# Varying a minibinder against a Lentzea DUF4230 protein

The target is a DUF4230 domain-containing protein from Lentzea.

Target sequence: MLKSVRDLSQYHAAAGEFQVVLDIENDVKWVPDALAGERTLFVAAGSVNAFVDLGTLKDDGLILSPDGKTVELRVPKPQLDKPNLHHDRSYVFSQERGLINDLQALAGPPDQQRFYVAAEAKLTEAAQKSEILRRAEDNTRVMLTGMLQALGFQVKVVGD

Starting binder sequence: SEAEEKLEMFAKEYEKLVKNPDALTPEILKRMKSFIDDLKDFAKKMFEEEREKDDKSADELREYLIIIGFLDQKYQDLSKILEKKEEEEEEEQ

In silico complex, binder last:
Amino acid sequence: MLKSVRDLSQYHAAAGEFQVVLDIENDVKWVPDALAGERTLFVAAGSVNAFVDLGTLKDDGLILSPDGKTVELRVPKPQLDKPNLHHDRSYVFSQERGLINDLQALAGPPDQQRFYVAAEAKLTEAAQKSEILRRAEDNTRVMLTGMLQALGFQVKVVGD
Amino acid sequence: SEAEEKLEMFAKEYEKLVKNPDALTPEILKRMKSFIDDLKDFAKKMFEEEREKDDKSADELREYLIIIGFLDQKYQDLSKILEKKEEEEEEEQ
């Protein structure tokens, strides 16, 4: 059942898996009492999807030639989705205590959220510096070109 | 119409799988692919007729791209789920 055109129009064209390292004191800006005075790292693993909103093709992104044989295609710019943190692959490493696999053991829910927000920001930054946005644009272009060619159109891809 | 029937058939299969993911089989996946392929064939005929009649519509083309792109993506998601499920079964055996 198709309940929302917006939900249908997002094409998830690429994804990346990332691992980032946060300095708890500087990047999370909160230190559990149990770790006070120690050098502590938060190693966060997560995935980030890149998508293209096909609903934005309506204006000047999809233009038919007067003879109807050619389609001019402008691929919309890709966007990053919110990271999906892999809690089972994320951990704290303390200078004195070593590996701490369970963030829940270090902090209650409100303070755990500080770690999640900081990790999501770092994962997004890593994804922005990666190739996944370029790959999402390339994958979307290949997919749309192929679909249009299968309908019998000649495709002209244009840039900004 | 025939296009609406094929889209509805895909949606019914997908809804069943959301309720019971373990029911996914290669046969079901193949059937869902055939619904997508039938929609593509129907759309190709429709757009060919529109070109012959000089009846151009960017809106219909955009809607086609959105719908087929969505269905293809759902098919790919299911294909990955089936591959992972088969790998886990081989490891347990």

All structures and binding effects described here were predicted by computer, not measured at the bench.

## Helix 3 and the target's leucines

The L61E/R62L variant's affinity probably sank far below that of the starting design, the first incumbent. Binder L61 had nestled against target L62, V71, L148 and F153, while its neighbor R62 lay against target L57 and K58. No reliable complex emerged. Burying a charged glutamate among hydrophobic residues was the likeliest cost, though R62L may have contributed.

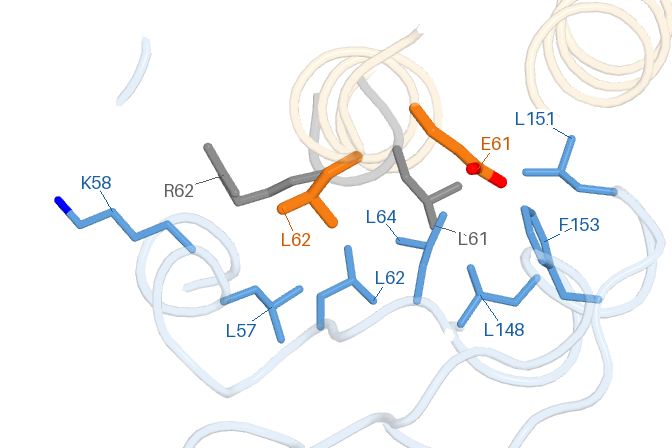
R62L and L61E overlaid on the incumbent's pose near target L57, K58, L62 and F153, with old side chains gray, new ones orange and target residues blue. The close-ups each come from a single predicted structure, whose polar contacts are dashed; the discussion ignores those that don't recur across predictions.

In silico, the K44E/A58Q/L61K/I68V variant's affinity declined steeply relative to the incumbent. Its placement was uncertain. Binder K44 had rested on target L151 and I68 on target M147, whereas A58 only grazed the target. Position 61 again carried a charge, now positive, suggesting that this oily patch disfavors either sign.

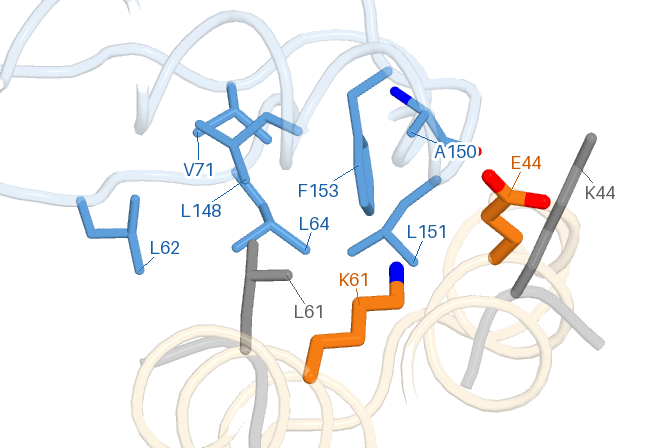
L61K and K44E overlaid on the incumbent's pose, with target L62, V71, L148, L151 and F153.

Predicted engagement of the target by the L7I/L65F variant waned sharply. The model found no dependable arrangement. Binder L7 had made no steady contact, but L65 had fitted among target L62, L144, M147 and L148. A rigid aromatic ring may have been too bulky there.

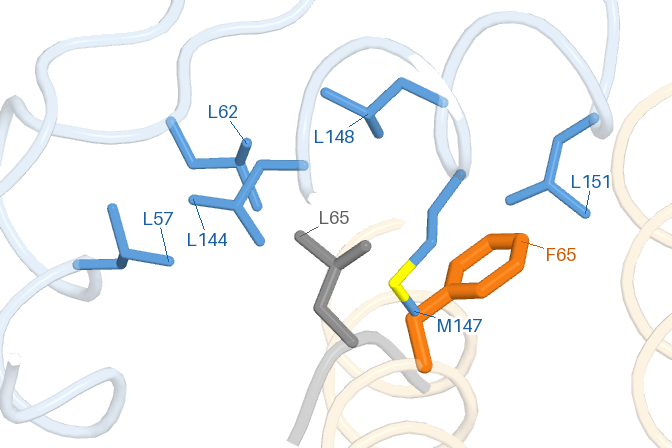
L65F overlaid on the incumbent's pose amid target L62, L144, M147 and L148.

## Helix 1 and the span of the binding face

Due to E15D/F70M, the modelled interaction was undermined. Binder E15 had hydrogen-bonded to the backbone of target M1, which the shorter aspartate no longer held. Binder F70 had covered target L2 and L8, but methionine kept only L8. The pose shifted: binder M46 met target M1, while binder R51 lost its contacts with target G68 and L151. Either mutation could have been responsible.

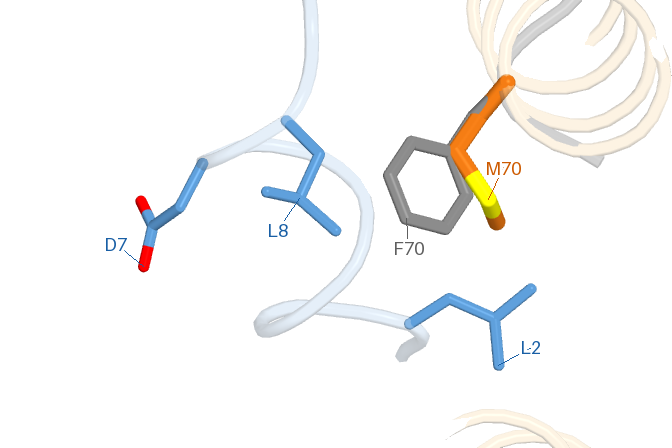
F70M beside target L2, D7 and L8.

Once L7E/K44R/F47S/L65I was introduced, the predicted interaction weakened greatly. No trustworthy pose remained. Binder K44 and F47 had both leaned on target L151, and serine offered little to replace the ring. Isoleucine, which branches close to the backbone, may also have fitted position 65 poorly.

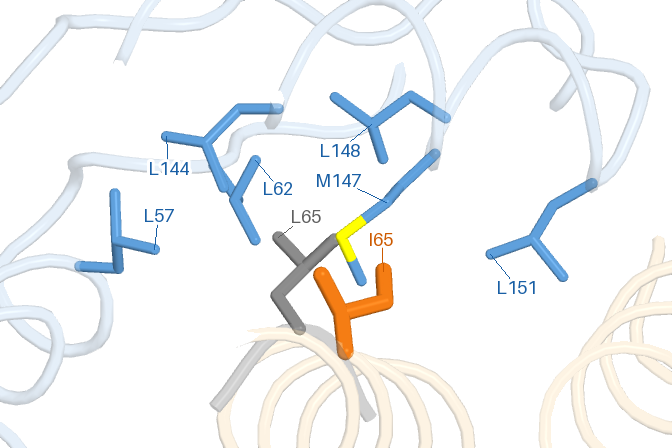
L65I with target L62, L144, M147 and L148.

For E15W/R62M, the takeaway was that predicted binding deteriorated badly. The binder's position could not be resolved. Tryptophan removed the carboxylate that had bonded to target M1, and methionine replaced the arginine beside target L57 and K58. Both nonpolar replacements of binder R62 had now fared poorly, though neither was tested alone.

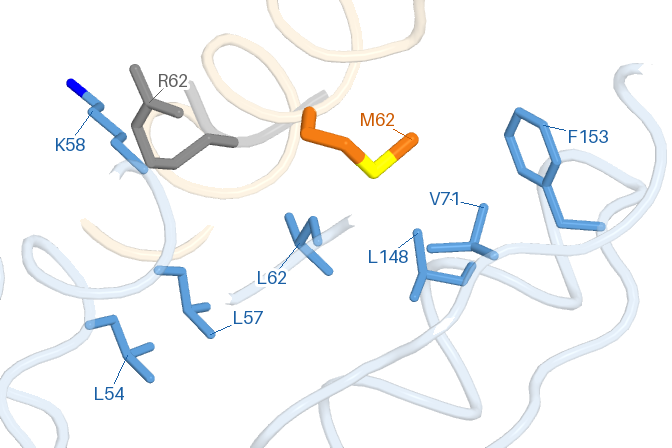
R62M near target L54, L57 and K58.

The L65I/Q73F variant's affinity probably fell well below the incumbent's. Its docking was unreliable. Binder Q73 had touched target Y11 and H12 and hydrogen-bonded to the H12 backbone, which a phenylalanine side chain cannot do. L65I again altered the shape offered to target L144 and L148, so both mutations were suspects.

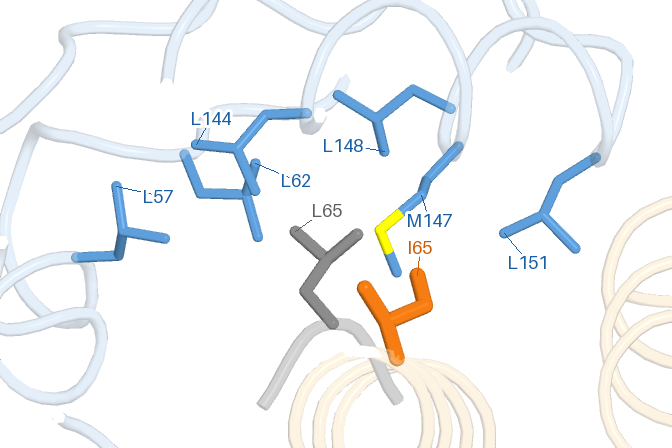
L65I overlaid on the incumbent's pose near target L62, L144, M147 and L148.

In silico, the R51K/I66V/I68L/F70M variant's affinity dropped far beneath the incumbent's. No convincing complex formed. Binder R51 had hydrogen-bonded to the backbone of target L151, and I66 had sat against target L8, S9 and L54. Although each mutation was conservative, trimming I66 while removing the F70 ring plausibly left target L8 poorly covered.

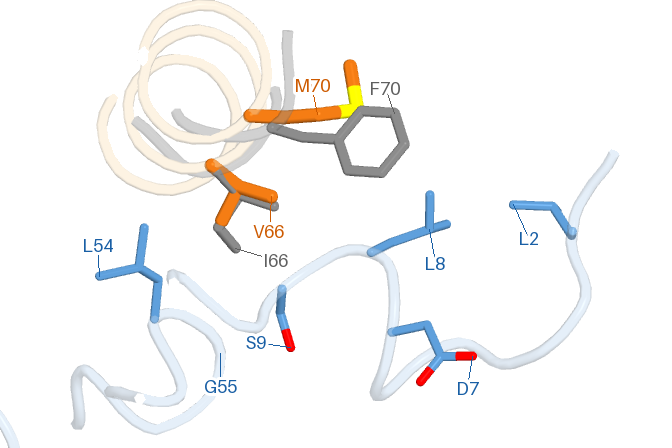
I66V and F70M with target L2, L8, S9 and L54.

## Around target M147, L151 and F153

Predicted engagement of the target by the K12Y/E15D/K19Q/I68L variant intensified. Binder I68 had touched only target M147, whereas leucine also reached target L151. Binder Y12 and Q19 made no steady contact, and D15 merely brushed target M1.

Elsewhere, binder L7 gained target L2, binder K40 gained target M147, and the R51 hydrogen bond moved from target L151 to the G68 backbone. Binder Y64 and L65 lost target L151 and M147, respectively. Leucine's wider reach was a plausible benefit, but I68L and E15D had each appeared in a poorer variant, so no single mutation earned the credit. This variant became the incumbent, and all four mutations were carried forward.

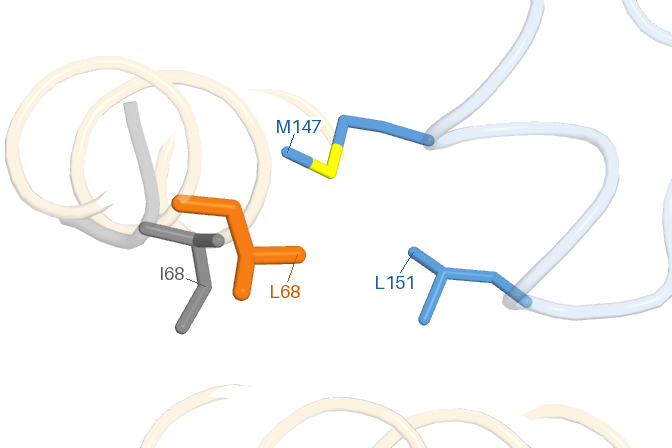
I68L beside target M147 and L151.

Due to A11E/K40Y/A58V/L61M, the computed interaction was severely undermined. Binder L61 had contacted target L62, L64, L148 and F153, but methionine retained only F153. The new E11 and Y40 loosened the binder's hold on target M1 and M147, respectively, and V58 added no firm contact. The thinner packing at position 61 suggested that shape mattered as well as hydrophobicity.

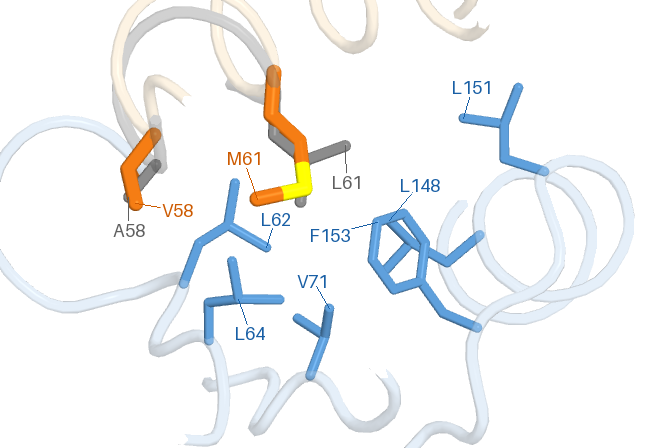
L61M and A58V near target L62, L64, L148 and F153.

Once F47E/Q73N was introduced, the predicted interaction weakened drastically. The model could not settle on a pose. Binder F47 had covered target L151 and F153, nonpolar partners ill suited to glutamate. Asparagine shortened the side chain facing target H12 but kept its amide, making it the milder change chemically.

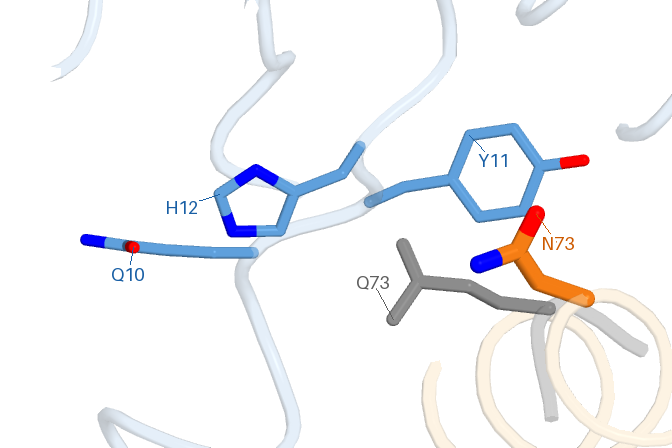
Q73N overlaid on the incumbent's pose beside target Q10, Y11 and H12.

## The binder's loop and the edges of the interface

For K56V/Q73N, the takeaway was that predicted binding improved. Binder K56 had lain along target L64, P66 and G68, hydrogen-bonding to the P66 backbone. Valine gave up that bond and settled against target L64 and F153, a hydrophobic match that may explain the gain. A close approach between binder D59 and target D59, both negative, also disappeared.

Binder N73 preserved the glutamine's contacts, including the bond to the target H12 backbone, which pointed to F47E as the previous variant's problem. Both mutations were kept in the new incumbent.

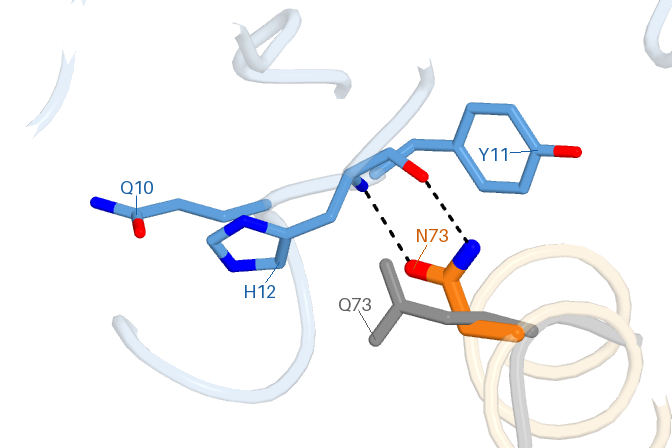
Q73N with target Q10, Y11 and H12.

The L7N/F70V variant's affinity probably sank far below the incumbent's. Binder L7 and F70 had both touched target L2. Asparagine lost that contact, and valine only skimmed target L8. The two D59 side chains also drew close again. Smaller or more polar residues apparently left the target's N-terminal leucines uncovered.

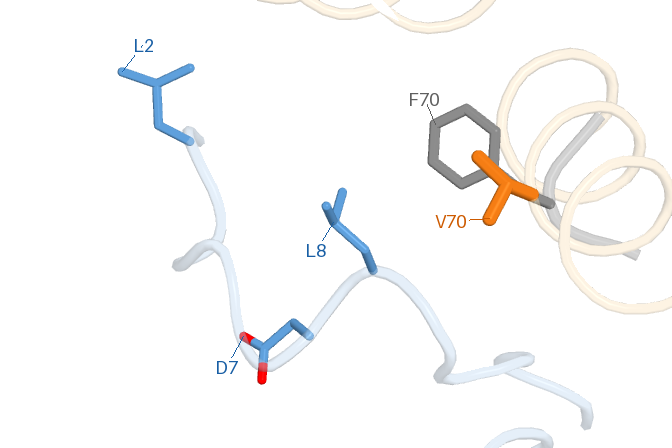
F70V near target L2, D7 and L8.

In silico, the R51L/N73R variant's affinity declined sharply relative to the incumbent. Binder R51 had lain against target G68 and K69 and bonded to the G68 backbone, whereas leucine made no steady contact. Binder R73 kept the bond to target H12 but lost Y11. Binder V56 also let go of target F153, so the cost may have been spread across the interface.

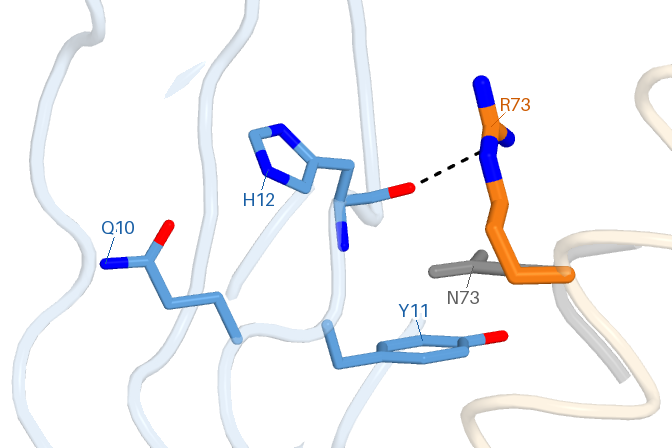
N73R beside target Q10, Y11 and H12.

Predicted engagement of the target by the L7F/D15E/A43L/L61F variant waned. Binder F61 kept the leucine's partners and added target V71, L43 reached target L151, and F7 still touched target L2. However, E15 had little hold on target M1, and binder R51, V56 and R62 lost target K69, F153 and K58, respectively. The added bulk may have displaced neighbors, though the contacts did not clearly explain the decline.

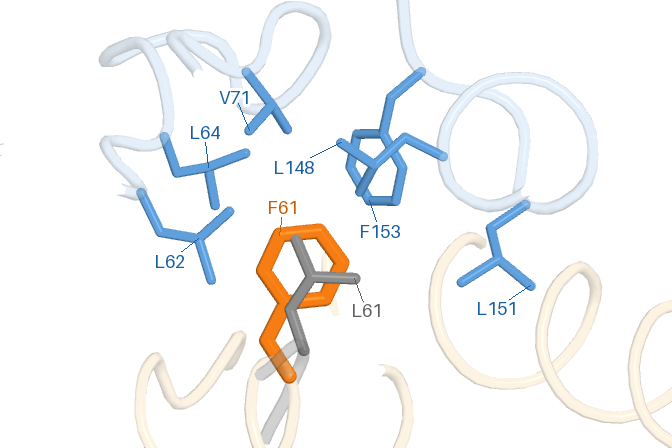
L61F among target L62, V71, L148 and F153.

Due to R51W/S57W/L68Y/N73R, the modelled interaction was heavily undermined. Binder W51 rested on target D67 and G68 without the arginine's hydrogen bond. Binder W57 took up target L64, while V56 lost both L64 and F153. Binder Y68 traded target L151 for M143, and R73 lost target H12. The large side chains seemed to gain contacts at the expense of established ones.

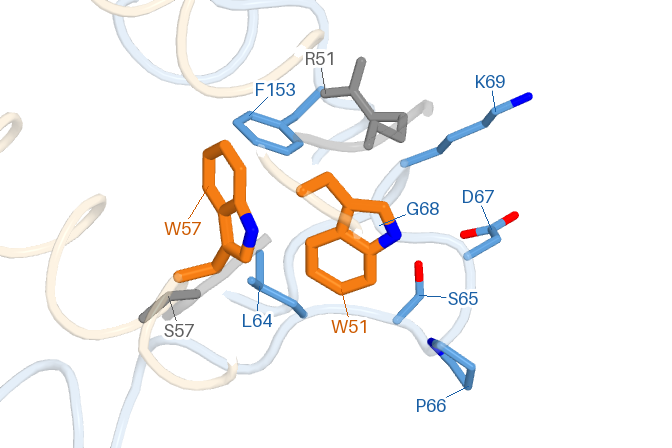
R51W and S57W near target L64, D67, G68 and F153.

Once Y14E/V56A was introduced, the predicted interaction weakened greatly. Binder Y14 had rested on target M1, a contact that glutamate did not maintain. Alanine at position 56 lost target F153 and scarcely reached target L64. Both mutations removed nonpolar surface, and either could account for the drop.

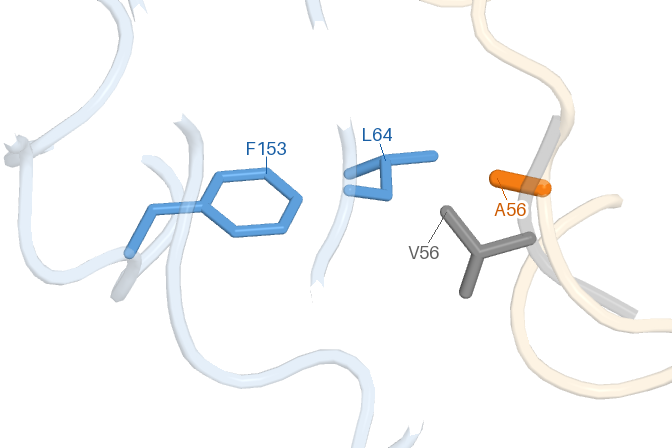
V56A beside target L64 and F153.

## What the target asks of a binder

The best design overall was the K56V/Q73N variant, which also carried K12Y/E15D/K19Q/I68L. Its interface was modelled with confidence, and its predicted binding far exceeded that of the starting design.

Final binder sequence: SEAEEKLEMFAYEYDKLVQNPDALTPEILKRMKSFIDDLKDFAKKMFEEEREKDDVSADELREYLIILGFLDNKYQDLSKILEKKEEEEEEEQ

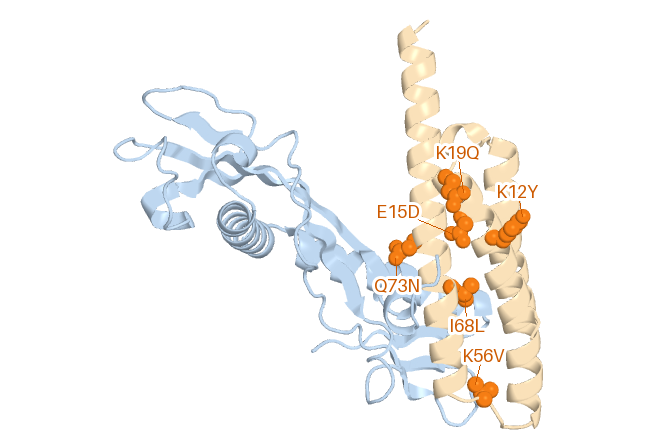
The final complex, with the target pale blue, the binder pale orange and side chains that differ from the start as orange spheres.

Because mutations always came in groups, the preferences at single positions are inferences. The predictions favored well-fitted hydrophobic side chains at the center: binder L61 and L65 against the patch formed by target L62, L144, L148 and F153, and binder L68 across target M147 and L151. Binder F47 and V56 extended this packing over target L151, F153 and L64. Near the target's N-terminus, the favored residues were binder I66 and an aromatic F70 on target L8, with L7 on target L2 and Y14 on target M1.

At the edges, the predictions favored polar groups able to reach the target's backbone: binder R51 at target G68, and a small amide at position 73 for target H12. Binder D72 also hydrogen-bonded to target Y11, and R62 was best left beside target L57 and K58.

The predictions argued against charges at binder positions 47 and 61, shrinking 56 or 70, reshaping the leucines at 61 and 65, and adding bulk that crowds neighboring contacts.